Side-chain recognition between a minibinder and pyrrolidone-carboxylate peptidase

The starting design is a 77-residue minibinder with a helix and several strands, and it finds no well-defined seat on its target, pyrrolidone-carboxylate peptidase from Cyanophyceae. All structures and effects described here come from computation, not from experiment.

Target sequence: MLLTTFAPWRAHQISNAADDLIVHLQRQQQIPAGTTVLRQIPVSFELAPLRVMAKLVELRPPVVVCCGMAEKRSYLHLERYGKGEDGALETSLPLDSLLVDTHVTAISDCAGTYVCNHLYYRLLGAIAQYHWPTQALFVHIPPLTPVTQPLLAHDLALILQRLGSLKP

Starting design: QKYRFSDKTGNLTLDELVDLATDFFKKTDSPTSVDFYQLSDDTFVFVFRNKDGTLVFVYDLDGDDDDDPLVYVIELD

Predicted starting complex, target first:
């Protein structure tokens, strides 16, 4: 599995909530064995696809999971679609099965209009166009608080374990 | 159009590729685009465009060494 996080994208930010949560799971040894973690990819329409796709074609993993922060959300969101100029592209992953026993996770139908959605659209587009065996998911992570972090960590760890068990 | 061939002996890391692309985009405030192509099972191309030119990365996993990909950089005016 390839697992990615974005760098902070605002001048006042020291870190990114998605990256912070992944670091927390690494420290708790809750990232599946054999996972390559690519942290702090640039928040750039051009550079994010380069960074992730170059690593993806090198590793050719069964699944790629990209994580980004969603400042205005309260739930962890599994994104169903990446949207672009040619319409919407849907993940091939069984999102409803990934939600089982989660507490603060939902499916989202819109990843927004910025770098997160653009990266997702480009990944899904390449997989479809070139018939890659890799499946892709984008996960939006809300801001972390002392109250919410344990619930978000539980849900993300459960989802990553399920995704880490997938075969090509 | 001018072509500048970059013959890579050894390996560019992903960070080095990102640095090259960053420098290309810093030269302009104009809209930019990126396209991705798979030419074969082991050959991939990124095409980066701005108002002033085109930067092409050819990423070849089937290079001279099984452990290390080759990267060629082509600059177009």
């Amino acid at each position: 599995m390839l697992l990615t996080t974005f760098a902070p994208w605002r001048a006042h930010q020291i870190s990114n909530a998605a990256d912070d949560l992944i670091v927390h799971l690494q420290r708790q040894q809750q990232i599946p064995a054999g996972t390559t973690v690519l942290r702090q990819i640039p928040v750039s329409f051009e550079l994010a696809p380069l960074r992730v796709m170059a690593k993806l074609v090198e590793l050719r993993p069964p699944v790629v999971v990209c994580c980004g922060m969603a400042e205005k959300r309260s739930y962890l969101h599994l994104e169903r679609y990446g949207k672009g100029e040619d319409g919407a592209l849907e993940t091939s992953l069984p999102l409803d099965s990934l939600l089982v026993d989660t507490h603060v996770t939902a499916i989202s139908d819109c990843a927004g209009t910025y770098v997160c959605n653009h990266l997702y659209y480009r990944l899904l587009g390449a997989i479809a166009q070139y018939h890659w065996p890799t499946q892709a998911l984008f996960v939006h992570i809300p801001p972390l608080t002392p109250v919410t972090q344990p619930l978000l960590a539980h849900d993300l760890a459960l989802i990553l374990q399920r995704l880490g068990s997938l075969k090509p | 159009q001018k072509y500048r061939f970059s013959d890579k002996t050894g390996n560019l890391t992903l960070d080095e590729l990102v640095d090259l692309a960053t420098d290309f985009f810093k030269k302009t405030d104009s809209p930019t685009s990126v396209d991705f192509y798979q030419l074969s099972d082991d050959t991939f191309v990124f095409v980066f465009r701005n108002k002033d030119g085109t930067l092409v990365f050819v990423y070849d996993l089937d290079g001279d060494d099984d452990d290390d990909p080759l990267v060629y950089v082509i600059e177009l005016d």

Each round makes substitutions in the reference, the best design so far, and is judged against it.

1. F46N replaces a phenylalanine on the binder's third strand that has no assignable partners yet. Applied to this binder, it is predicted to be detrimental to binding. The placement stays uncertain, so contacts cannot explain the result, and the starting design remains the reference.

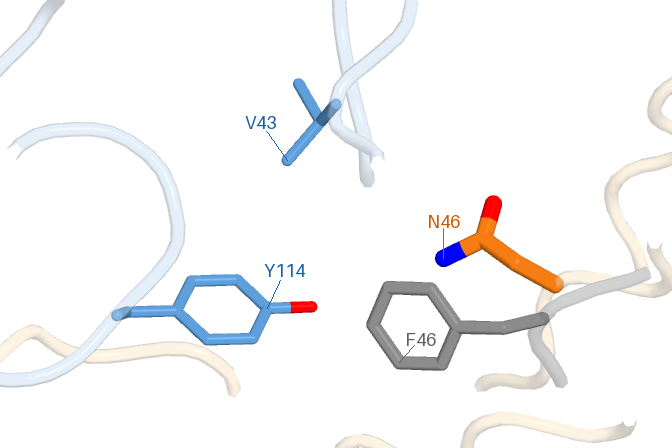
F46N near target V43 and Y114, with the old binder laid onto the new pose, the old side chain gray, the new one orange and target residues blue. Only one of the repeated predictions is pictured each time, with dashes for its possible hydrogen bonds; the description keeps to bonds found in a majority of the models.

2. F36H changes a phenylalanine on the second strand, also without defined partners. Once it is made, the modelled interaction is undermined. No reliable binding mode emerges to suggest why, and the substitution is dropped.

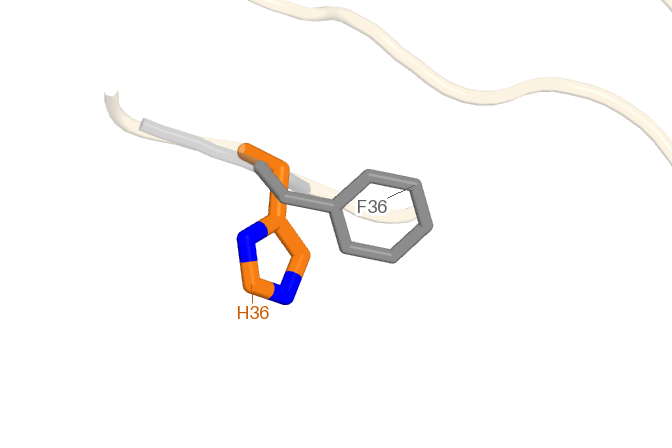
F36H, with the old binder laid onto the new pose and no target residue near enough to draw.

3. D35A + F46V shortens side chains on the second and third strands, neither with established contacts. The predicted outcome is a less stable complex. The binder is still unsettled, leaving the cause unclear, and neither change is kept.

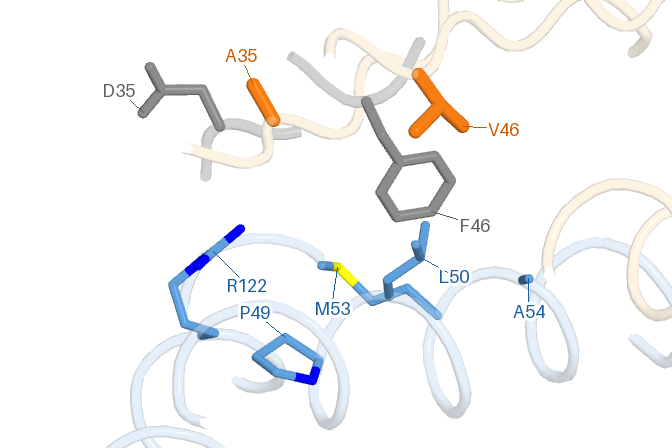
D35A + F46V with target P49, L50, M53, A54 and R122.

4. V34M exchanges a second-strand valine, its partners likewise unknown, for a longer, flexible side chain. It is predicted to be highly beneficial for binding. The binder now sits in a defined way on a largely helical surface, where M34 lies against target E46 and P49 and forms a backbone hydrogen bond to target R122. Methionine's reach probably helps fix this arrangement. This design becomes the reference.

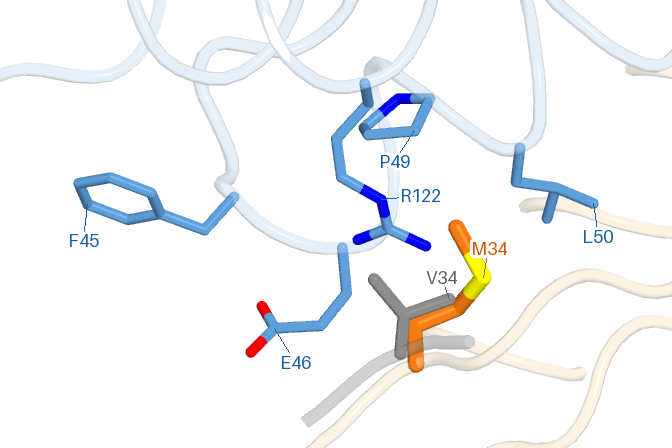
V34M with target F45, E46, P49, L50 and R122.

5. F46I removes a binder ring that covers target L50, M53 and A54. With this change, the computed interaction is weakened. Isoleucine reaches only L50. Other binder residues gather on that leucine, while binder F25 loses target E46 and L47 and binder F36 loses target Y130. The broad ring seems necessary to span this nonpolar patch, and it is retained.

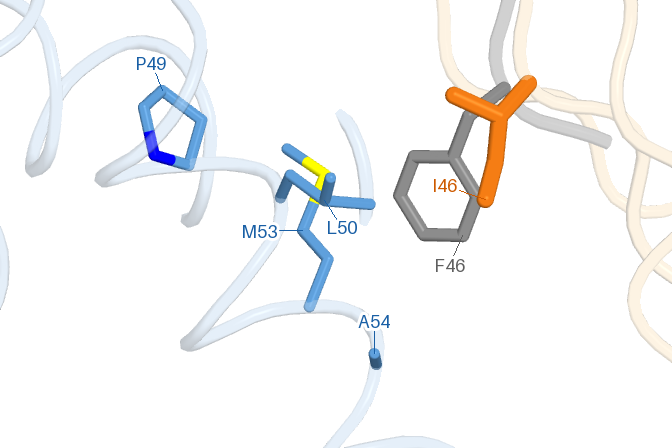
F46I with target P49, L50, M53 and A54.

6. L61N alters a binder loop leucine resting on target V57 and E58. The modelled outcome is a destabilized complex. Asparagine makes no lasting contact, presumably because its polar amide is a poor partner for valine and the carbon stem of glutamate. The reference stands.

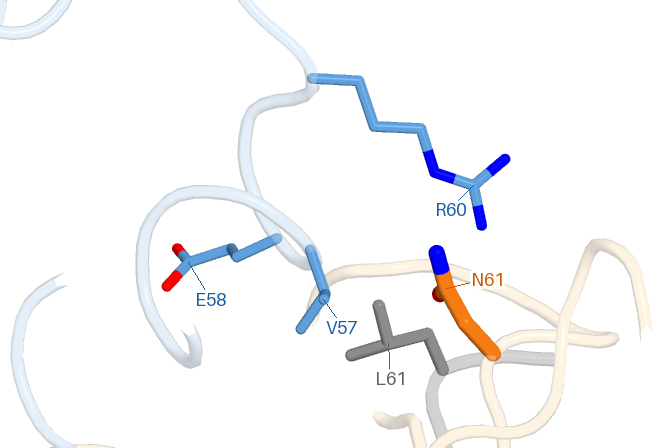
L61N with target V57, E58 and R60.

7. Q38I replaces a second-strand glutamine that leans on target Y130, makes a backbone hydrogen bond to it and also hydrogen-bonds to target W132. Applied to the reference, it is predicted to be severely detrimental. The binder no longer has a dependable placement. Isol
eucine's lack of a polar group or its branching near the backbone may be responsible, and glutamine stays.

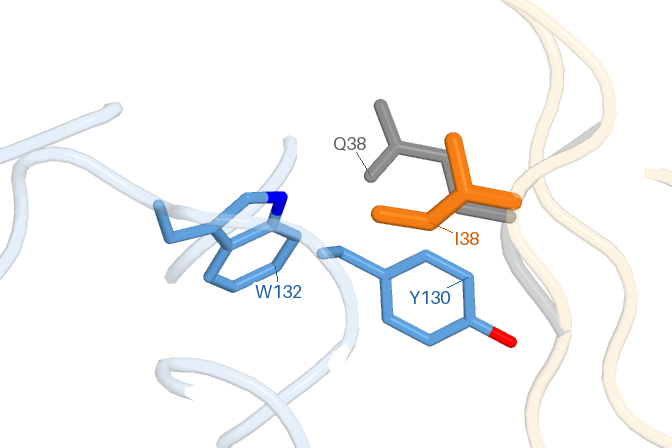
Q38I with target Y130 and W132.

8. L14Y + Q38E changes a helix leucine touching target R51 and K55, along with the glutamine beside target Y130 and W132. Once both are made, the predicted interaction is undermined. Yet the old contacts survive: Y14 adds target A54 and a hydrogen bond to target E58, and E38 adds a salt bridge to target R60. Stripping water from these polar groups may cost more than the bonds repay. The pair is discarded.

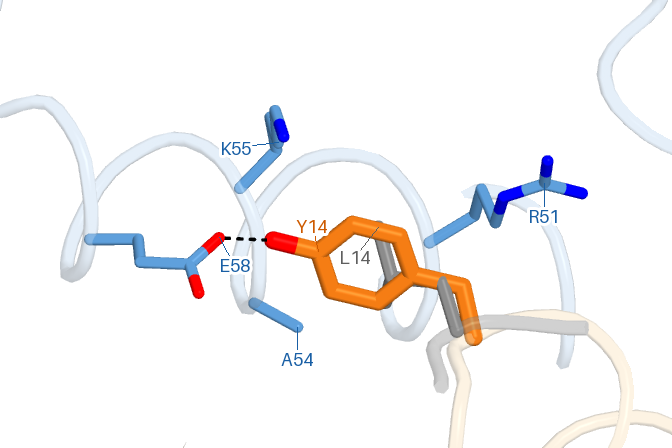
L14Y with target R51, A54, K55 and E58.

9. F25Q + D42N replaces a helix phenylalanine lying on target E46 and L47 and a loop aspartate salt-bridged to target R60. The computed outcome is a more stable complex. Q25 hydrogen-bonds to target E46, and N42 to target R60. An amide may suit the acidic E46 better than a ring does, though either substitution could supply the gain. Both enter the reference.

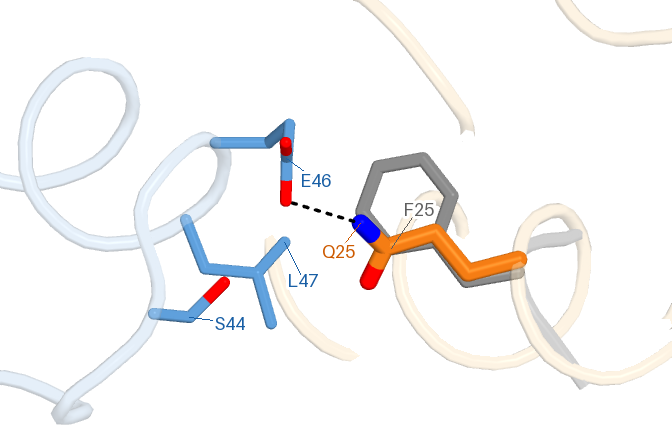
F25Q with target S44, E46 and L47.

10. Q38H + Y59R changes the glutamine at target Y130 and W132, plus a fourth-strand tyrosine that contacts target A54 and V57 and hydrogen-bonds to the A54 backbone. The pair is predicted to be strongly detrimental. H38 keeps the glutamine's contacts, whereas R59 trades the tyrosine's for a salt bridge to target E58. Lost nonpolar contact is a plausible cause, but histidine may contribute. The reference is unchanged.

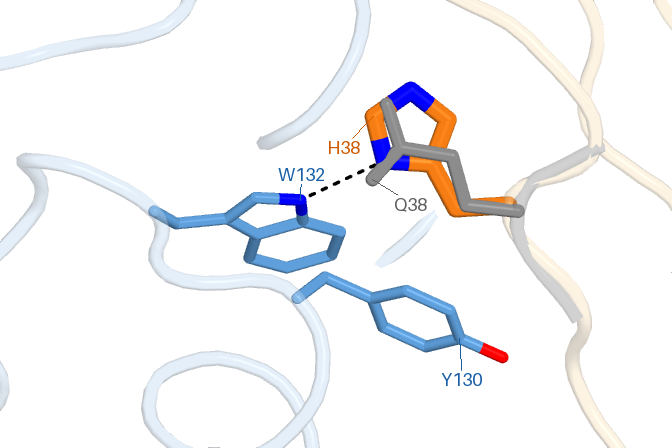
Q38H with target Y130 and W132.

11. T32Y + Y37W enlarges a loop residue that grazes target E46 and a strand residue that brushes target Y130. With both in place, the modelled interaction is greatly weakened. Y32 settles against E46 and W37 stays marginal, while binder Q25 loses its hydrogen bond to E46 and binder L61 leaves target V57. The added bulk appears to disturb existing contacts and is not carried forward.

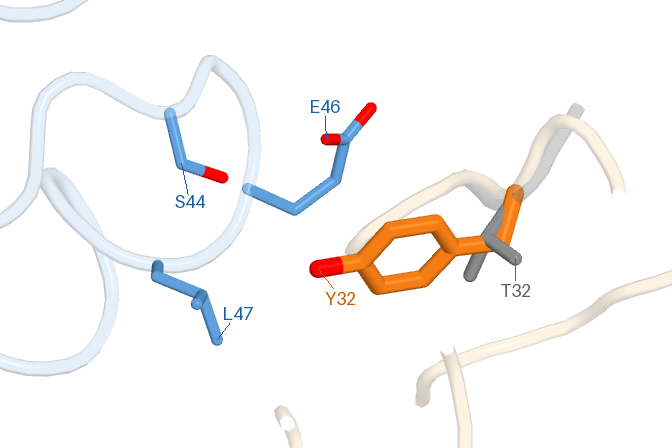
T32Y with target S44, E46 and L47.

12. L14I + Q25I alters two binder helix positions: the leucine now touching target L38, R51, A54 and K55, and the glutamine bonded to target E46. The predicted outcome is a stabilized complex. I14 keeps all those partners but L38, I25 meets target E46 and L47, and binder V18 gains target L50. Compact nonpolar side chains may seat the helix more snugly, although their separate effects are unknown. This becomes the reference.

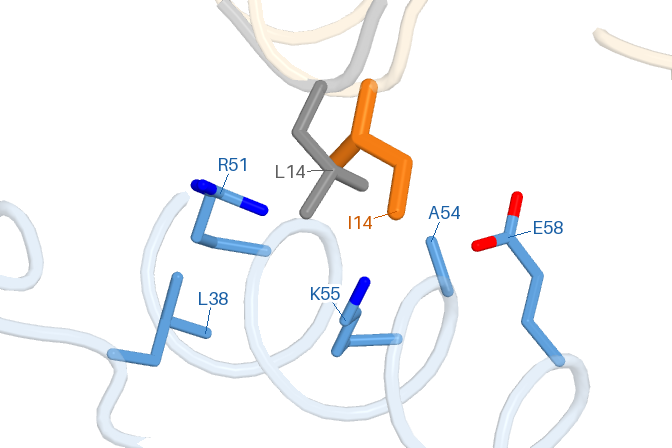
L14I with target L38, R51, A54, K55 and E58.

13. D15N + F44L changes a helix aspartate salt-bridged to target R51 and a third-strand phenylalanine against target V57. Applied together, they are expected to harm binding. N15 holds R51 by a hydrogen bond only, and although L44 still meets V57, binder Y59 no longer does. Lost charge pairing, looser packing or both may account for this, and the reference is kept.

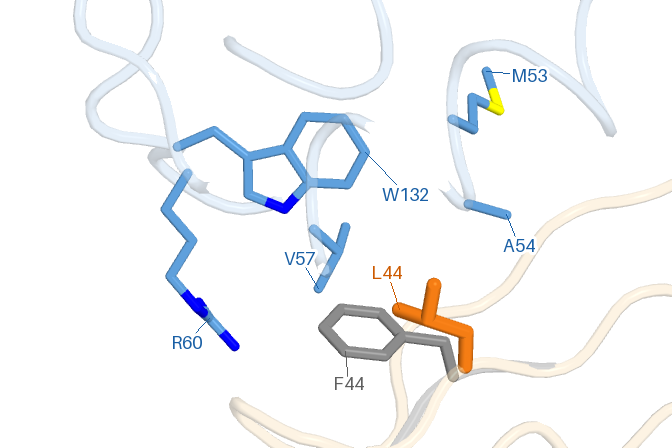
F44L with target M53, A54, V57, R60 and W132.

14. Q38W + F44Y replaces the glutamine at target Y130 and W132 and the phenylalanine at target V57. Once they are made, the computed interaction is badly undermined. W38 touches both target rings but loses the hydrogen bond to W132, while Y44 keeps V57 and adds a hydrogen bond to target R60. Binder F36 gains V57 as binder V18 loses target L50, suggesting that the larger groups shift the binder. Neither is adopted.

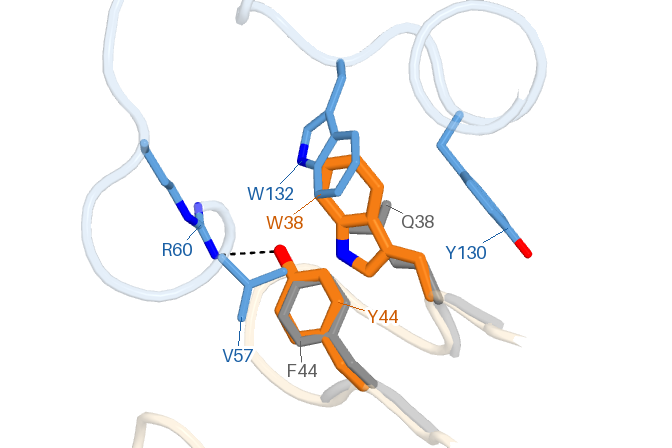
Q38W + F44Y with target V57, R60, Y130 and W132.

15. T22D puts a charge on a helix position that only skims target L47. The modelled outcome leaves the complex about as stable as before. D22 and binder V18 both now contact L47, but a carboxylate probably gains little beside a leucine. The reference keeps its threonine.

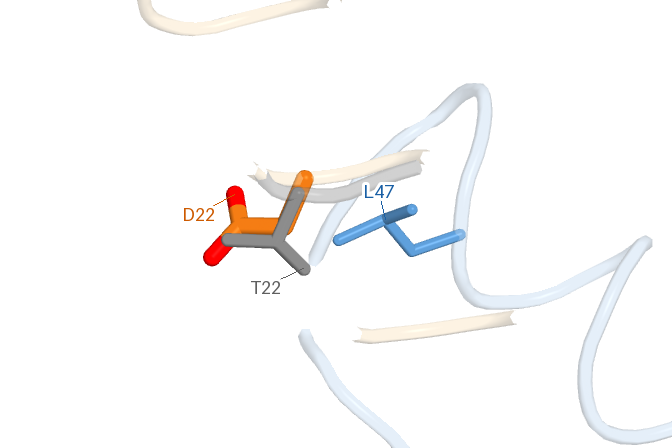
T22D with target L47.

The best design is the reference from round 12, which carries L14I + F25I + V34M + D42N relative to the start. It has a well-defined modelled interface and is predicted to bind far better than the starting design.

Final design: QKYRFSDKTGNLTIDELVDLATDFIKKTDSPTSMDFYQLSDNTFVFVFRNKDGTLVFVYDLDGDDDDDPLVYVIELD

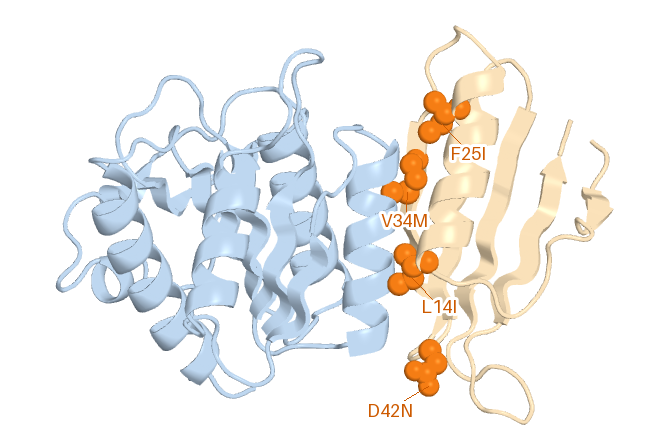
The whole final complex, with the target pale blue, the binder pale orange and side chains that differ from the start as orange spheres.

The predictions favor a binder that covers the target's nonpolar L50, M53, A54 and V57 with aromatic rings, supplied here by F36, F44, F46, F48, F57 and Y59. Single substitutions give the clearest support for four binder residues: a long, flexible M34 at target E46 and P49, a broad F46 over the nonpolar patch, a hydrophobic L61 at target V57, and a hydrogen-bonding Q38 at target Y130 and W132. Paired substitutions lend more tentative support to isoleucines at binder positions 14 and 25, an acidic D15 opposite target R51, and a neutral N42 beside target R60.

The predictions disfavor shrinking binder F46, making L61 polar or replacing Q38, since every design that does so fares worse. They also caution against adding bulk or charge merely to gain contacts, as new salt bridges and hydrogen bonds repeatedly appear in designs predicted to bind less well.